The starting design was a 65-residue minibinder that lay across a helix and a strand of the sulfurtransferase TusD from Sodalis glossinidius. All structures and changes in binding described here were computed, and none was measured.

Target sequence: MSLDYCLMVTGPAYGNQRASSALQFARALLECGHRLGTVFFYQDGVHNANRLSAPAGDEVDLVRAWHELAQQHQVALHVCAAAALRRGVTDALQASLLKRSGENLQPGFELSGLGSLVQAALGCDRFIQF

Starting design: GLSELVEELAEVEDDKELVRVAKRILKELKKRYGIPDEVELEVTIIKKEKNGERKLFRVIVRPGD

Co-folded model of the target and the binder:
Amino acid sequence: MSLDYCLMVTGPAYGNQRASSALQFARALLECGHRLGTVFFYQDGVHNANRLSAPAGDEVDLVRAWHELAQQHQVALHVCAAAALRRGVTDALQASLLKRSGENLQPGFELSGLGSLVQAALGCDRFIQF
Amino acid sequence: GLSELVEELAEVEDDKELVRVAKRILKELKKRYGIPDEVELEVTIIKKEKNGERKLFRVIVRPGD
């Protein structure tokens, strides 16, 4: 039986294990033949989309790993725009509108609002917040 | 492993069993990533029932669990 999943990630790429746990869970559910429509990054989870992040020594490059997951499995990676902008994570459009000098949103991620989270959560069989 | 537990979670109908399987998943994630025992891991699961109703489960693995 195939179920539709939506994940929400509230922990940063580094400094705790919420995002790495979410990534491993995401890989496992896809390997089992389930669908993962959306991973939504909220609060400190927006740091998972910052392509300027550099992992320490033996750390997994989670920002790149999320991008690879989205490429391989057609997973929408949505980042709360408000949370991202407050934390210095932006795409080219928002950087231009806010008169910032550059963008740092990792390819494969998209800034969106909480409306897209609500729609994804209401439309899925399992919503799991990390 | 983790794949088997994810499949169990997908198939479980009983609420108590869902929590039990979810705890096993969290323990497996801690093991796989080398997360120290003293680090607490928590997830929130919202399950959509066949009648459209949603149930919320908060699942925590604490040190010593």
């Amino acid at each position: 039986m195939s179920l539709d999943y939506c994940l929400m990630v509230t922990g940063p790429a580094y400094g705790n294990q919420r995002a790495s746990s979410a990534l491993q869970f995401a890989r496992a559910l896809l390997e089992c033949g389930h669908r993962l429509g959306t991973v939504f990054f909220y609060q400190d989870g927006v740091h998972n989309a910052n392509r300027l992040s550099a992992p320490a020594g033996d750390e997994v490059d989670l920002v790149r790993a999320w991008h690879e997951l989205a490429q391989q499995h057609q997973v929408a990676l949505h980042v709360c725009a408000a949370a991202a902008l407050r934390r210095g994570v932006t795409d080219a459009l928002q950087a231009s509108l806010l008169k910032r000098s550059g963008e740092n949103l990792q390819p494969g991620f998209e800034l969106s609002g909480l409306g897209s989270l609500v729609q994804a959560a209401l439309g899925c069989d399992r919503f799991i917040q990390f | 492993g983790l794949s088997e537990l994810v499949e169990e979670l997908a198939e479980v109908e009983d609420d108590k069993e869902l929590v039990r399987v979810a705890k096993r998943i969290l323990k497996e994630l801690k093991k796989r990533y080398g997360i120290p025992d003293e680090v607490e891991l928590e997830v929130t699961i919202i399950k959509k029932e066949k009648n459209g109703e949603r149930k919320l489960f908060r699942v925590i693995v604490r040190p010593g669990d």

The binder's two helices rested mainly on the target helix that carries Ser21, Gln24 and Phe25. Its first strand ran alongside target Asp125 to Phe130, held by backbone hydrogen bonds, with binder Val43 and Ile45 meeting target Ile128. Below, target residues are always identified as such, and all others belong to the binder.

The first candidate was Ala10Trp/Arg32His/Lys47Tyr. Ala10, in the first helix, had touched target Leu3 and made a backbone hydrogen bond to target Arg126. Arg32, in the second helix, had grazed target Gln24, and Lys47, in the first strand, had lain against target Arg126. The combination ranked far worse, and no reliable bound structure emerged. Tryptophan may have been too large for the alanine's place, though its effect could not be separated from the others.

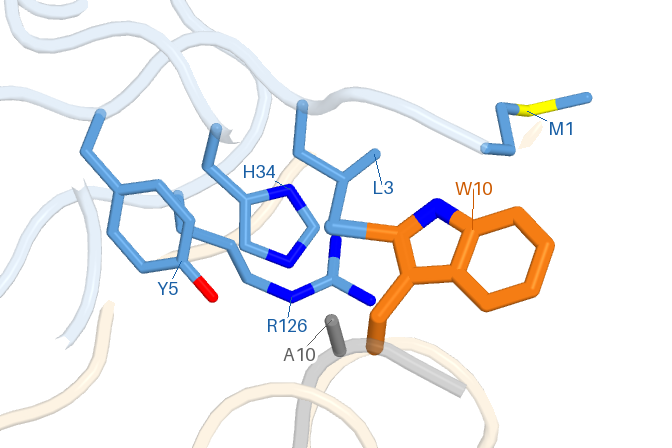
Ala10Trp, with the old side chain in gray, the new one in orange, and target residues including Leu3, Tyr5, His34 and Arg126 in blue. These views use one predicted model apiece and draw its polar contacts as dashes; a bond that most other predictions lack is treated as absent in the text.

Ile45Leu altered a strand residue that rested on target Ile128. It was predicted to be harmless but no help, so the start remained the working design. Leucine kept the contact, suggesting that either branching pattern could cover this nonpolar spot.

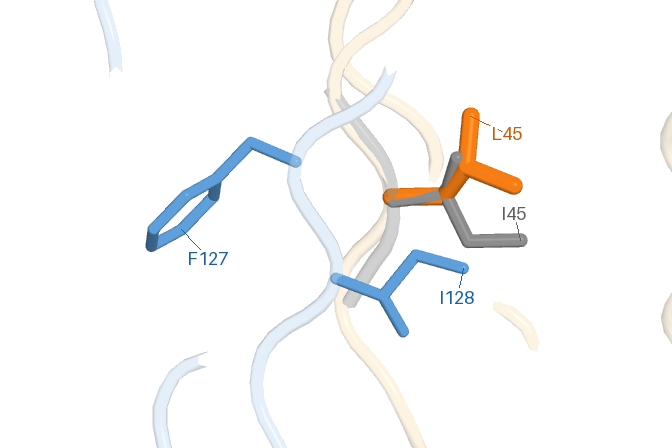
Ile45Leu beside target Phe127 and Ile128.

Farther along the strand, Lys48Val replaced a lysine that lay against target Asp125 and paired with its backbone. This candidate probably ranked lower and was set aside. Valine preserved both contacts, but any attraction between the positive lysine and the aspartate would have been lost.

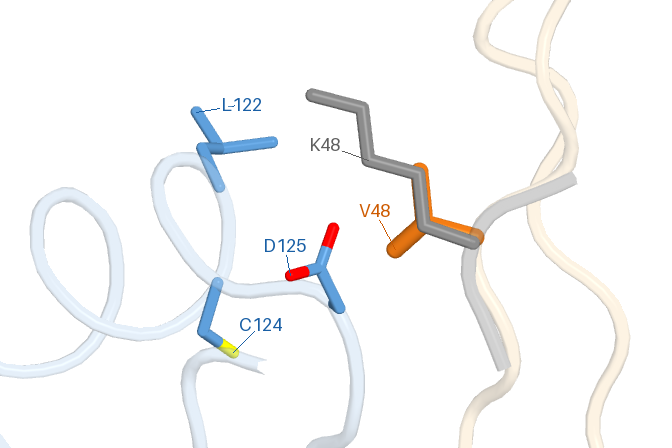
Lys48Val near target Leu122, Cys124 and Asp125.

Glu7Lys reversed the charge of a first-helix residue that hydrogen-bonded to target His34. The replacement was predicted to impair binding severely, and the binder could not be placed with confidence. A carboxylate can accept a hydrogen bond from histidine whereas a charged lysine cannot, which may account for part of the loss.

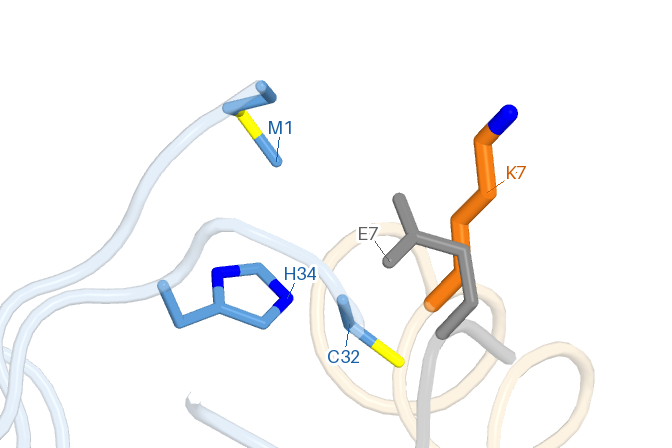
Glu7Lys with target Met1, Cys32 and His34.

Ile45Ser put a small polar side chain where isoleucine had covered target Ile128. It ranked far lower, with no dependable binding arrangement. Since leucine had been tolerated, the position appeared to need nonpolar bulk more than one exact shape.

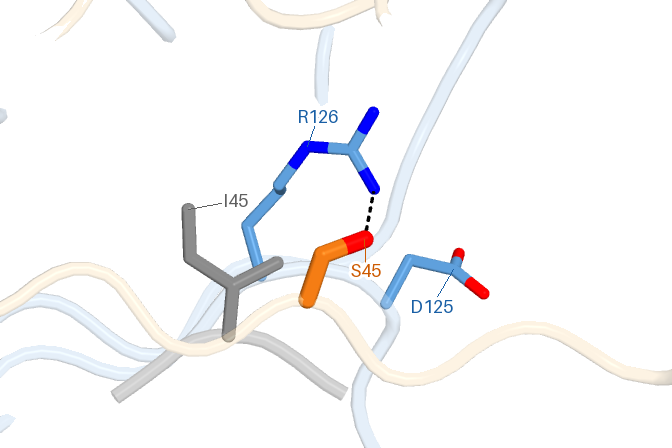
Ile45Ser, with the old binder superimposed on the new pose and target Asp125 and Arg126 drawn.

In the second strand, Arg54Pro removed an arginine that leaned on target Leu122 and hydrogen-bonded to its backbone. The ranking was essentially unchanged, and arginine was retained. Proline made no lasting contact with the target, but new hydrogen bonds elsewhere, including one from Lys48 to the backbone of target Cys124, may have compensated.

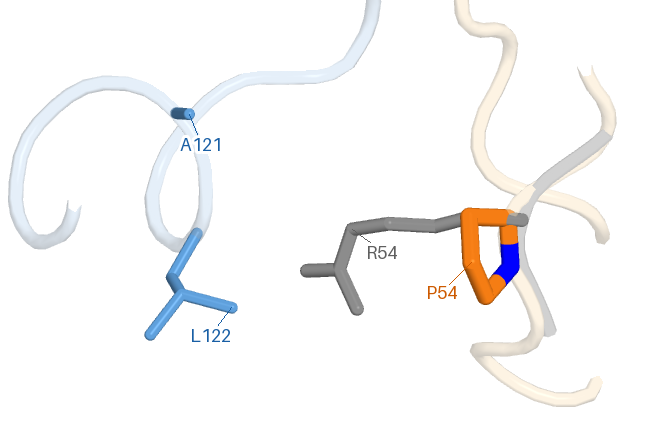
Arg54Pro near target Ala121 and Leu122.

Ile46Gln changed a first-strand residue that both touched target Phe127 and paired with its backbone. The candidate ranked about level with the working design and was not adopted. Glutamine maintained both interactions, so this position probably depended more on its backbone than on a nonpolar side chain.

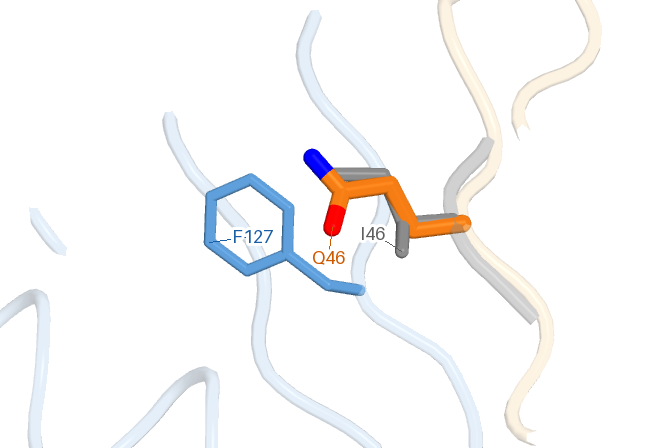
Ile46Gln against target Phe127.

Leu2Gln/Ile35Ser/Lys47Glu involved three parts of the binder. Leu2, in the first helix, had touched target Gln24 and Ala28, the loop residue Ile35 had met target Gln17, and Lys47 had sat near the like charge of target Arg126. Together the replacements were predicted to be very harmful, leaving the binder's placement uncertain. Glutamate might have been expected to suit the arginine, but the loss of nonpolar side chains elsewhere could have outweighed any benefit.

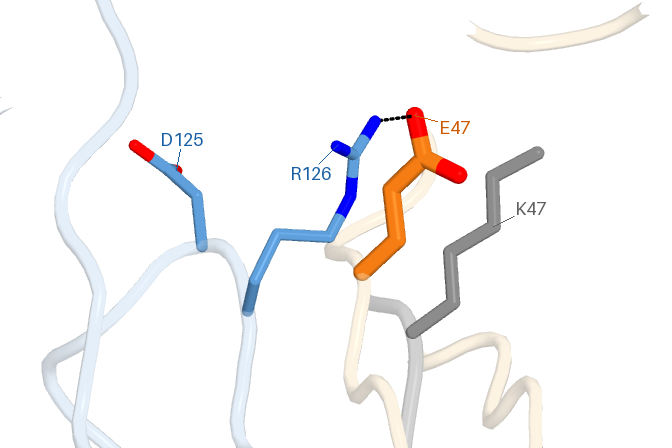
Lys47Glu beside target Asp125 and Arg126.

Leu29Ile moved a side-chain branch in the second helix, where leucine had contacted target Ser21 and Gln24. It ranked better and became the working design. Isoleucine stayed against target Ser21 but no longer reached target Gln24, so the contacts offered no clear explanation for the gain.

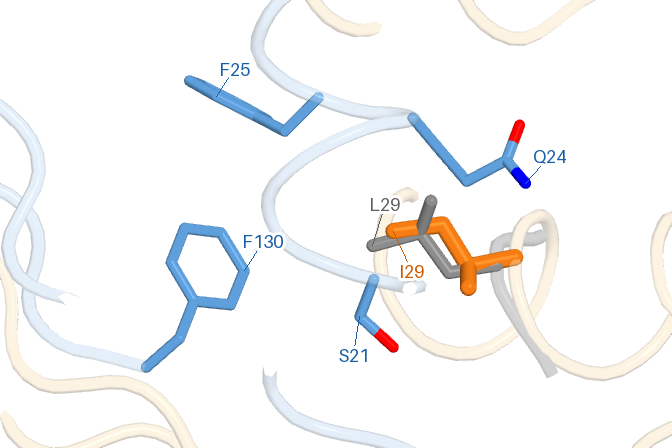
Leu29Ile among target Ser21, Gln24, Phe25 and Phe130.

One helical turn away, Ile25Trp enlarged a residue that rested on target Phe25. This was predicted to impair binding, and isoleucine stayed. Tryptophan touched target Gln24 as well as Phe25, but Leu2 lost its contacts with the target helix and Ile29 shifted from target Ser21 to Gln24. The large ring seemed to gain its place by displacing its neighbors.

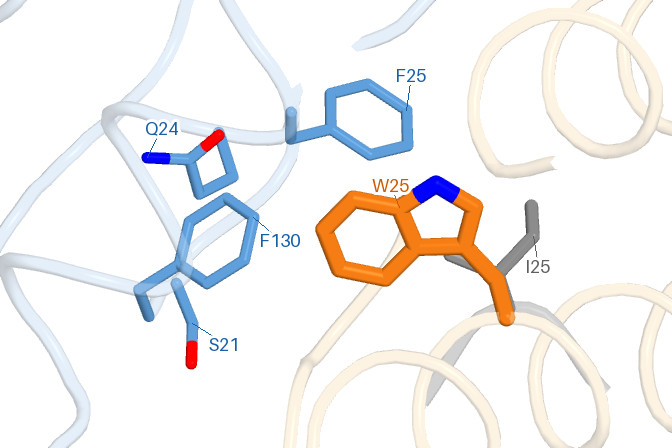
Ile25Trp with target Ser21, Gln24, Phe25 and Phe130.

Ser3Pro replaced a serine near the beginning of the first helix that hydrogen-bonded to target Glu31. The candidate ranked higher, and Pro3 joined Ile29 in the working design. Proline gave up the hydrogen bond and lay against the glutamate instead. Its rigid ring is often well accommodated in the first turn of a helix and may have steadied this one.

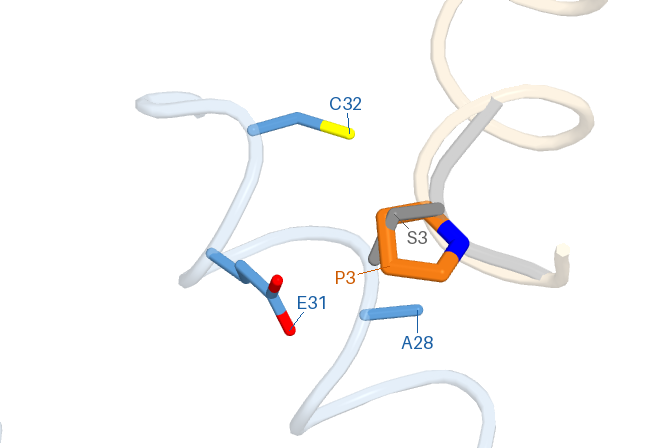
Ser3Pro near target Ala28, Glu31 and Cys32.

Next came Leu2Tyr/Ala10Thr/Lys48Leu. Leu2 had contacted target Gln24 and Ala28, Ala10 target Leu3 and Arg126, and Lys48 target Asp125. The candidate ranked far worse and yielded no trustworthy complex. Crowding along the first helix and loss of the positive charge beside the aspartate were both plausible causes.

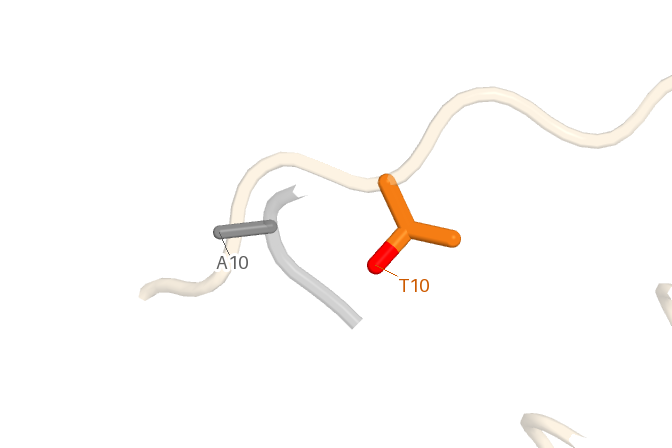
Ala10Thr, with the old binder superimposed on the new pose and no target residue near enough to draw.

Thr44Ile exchanged a hydroxyl-bearing side chain for a nonpolar one at a strand position whose backbone paired with target Gln129. It was predicted to be helpful and was carried forward. Isoleucine kept the pairing and also settled against the glutamine, and this added contact was the likely source of the benefit.

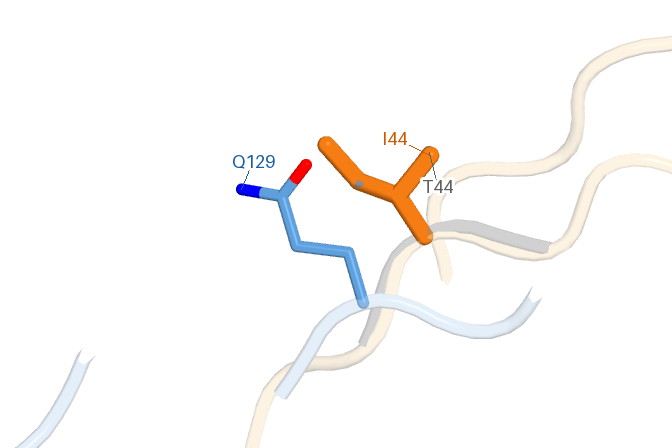
Thr44Ile beside target Gln129.

Ala10Ile, made on its own, enlarged the alanine that adjoined target Leu3 and Arg126. It ranked far lower than the working design, and no convincing bound structure was found. The result suggested that there was little room here, in keeping with the earlier candidates containing tryptophan or threonine at this position.

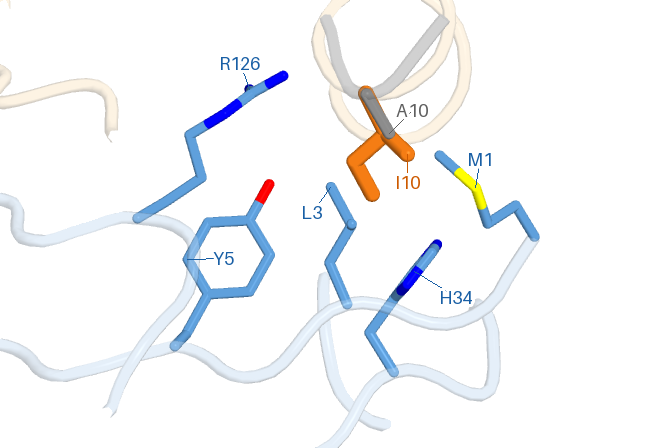
Ala10Ile among target Met1, Leu3, Tyr5, His34 and Arg126.

Tyr33Leu/Ile44Thr/Lys48Arg combined a change in the second helix with two in the strand. Tyr33 by then touched target Ser20 and Gln24, while Ile44 and Lys48 lay against target Gln129 and Asp125, respectively, and paired with their backbones. The set was predicted to improve binding greatly and became the working design. Leu33 kept the tyrosine's contacts, the restored Thr44 kept only its backbone pairing, and Arg48 added a salt bridge to target Asp125. That bridge was an attractive explanation, because arginine's flat, charged tip matches a carboxylate well, but no candidate isolated it from the change at position 33.

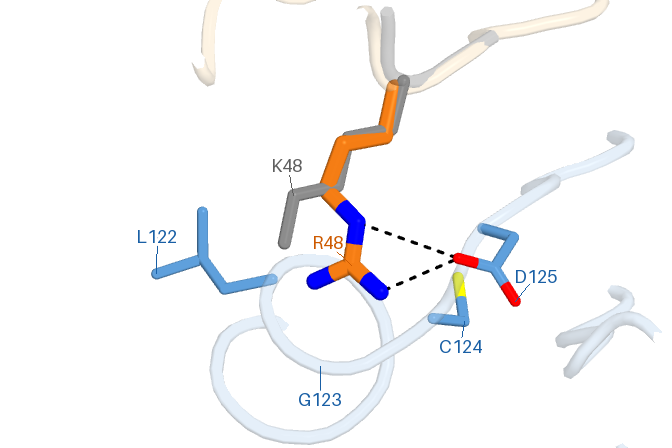
Lys48Arg with target Leu122, Gly123, Cys124 and Asp125.

In Glu7Ser/Ala10Ser/Arg48Tyr, the outgoing residues had supplied the hydrogen bond to target His34, the contact with target Leu3, and the salt bridge and backbone pairing with target Asp125. The candidate ranked far worse and was dropped. Ser7 only brushed target Cys32 and His34, while Ser10 formed hydrogen bonds to target Tyr5, His34 and Arg126. Tyr48 bonded to the backbone of target Ala121 but lost both the bridge and the pairing. The new hydrogen bonds apparently could not make up for the interactions surrendered.

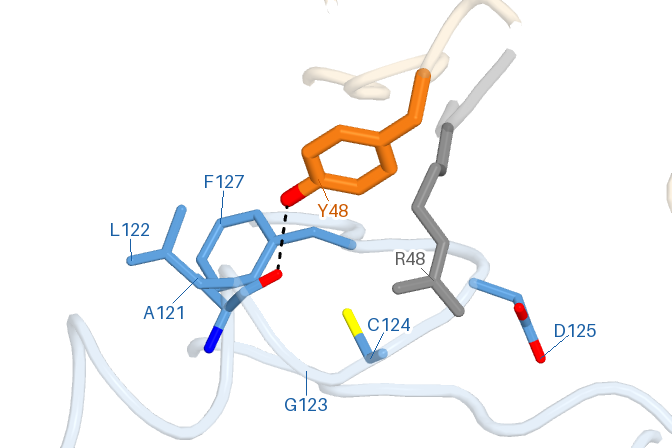
Arg48Tyr near target Ala121 through Asp125 and Phe127.

Thr44His placed a ring at the position paired with the backbone of target Gln129. It ranked about the same, and threonine remained. Histidine preserved the pairing without the extra contact that isoleucine had made, which may be why it brought no gain.

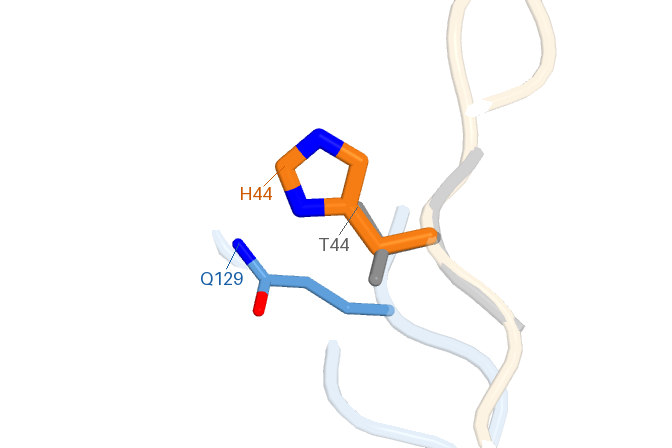
Thr44His beside target Gln129.

The best design overall carried Ser3Pro/Leu29Ile/Tyr33Leu/Lys48Arg. It ranked far better than the start, and its interface was predicted with confidence.

Final design: GLPELVEELAEVEDDKELVRVAKRILKEIKKRLGIPDEVELEVTIIKREKNGERKLFRVIVRPGD

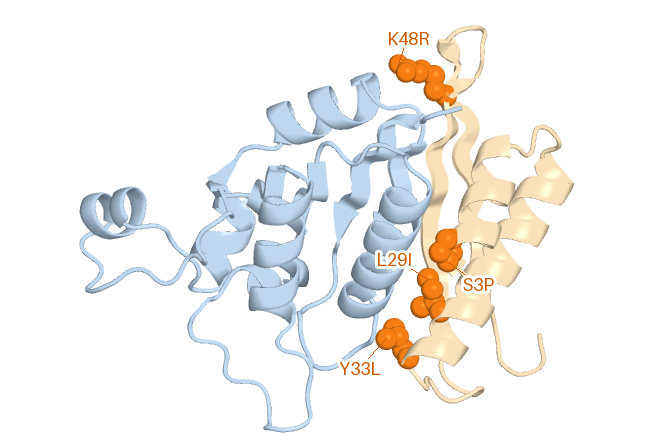
The final complex, with the target in pale blue, the binder in pale orange and the side chains that differ from the start as orange spheres.

Taken together, the predictions favored a binder that paired with the TusD strand while covering the adjacent helix. Positions 44, 46 and 48 supplied backbone bonds to target Gln129, Phe127 and Asp125. Positions 44 and 46 tolerated polar side chains, although isoleucine at 44 ranked higher than threonine when compared directly. Position 45 called for a sizeable nonpolar residue against target Ile128, and position 48 appeared to prefer a positive charge, with arginine in the best design.

On the helical side, the predictions favored proline at position 3, glutamate at 7 facing target His34, and the small alanine at 10. Moderately sized aliphatic residues covered the target helix: Val6, Leu9 and Ile25 around target Phe25, Ile29 on target Ser21, and Leu2 and Leu33 on target Gln24. The changes to avoid, on this computed evidence, were added bulk at 10 or 25, charge reversal at 7, a small polar residue at 45 and, probably, loss of the charge at 48.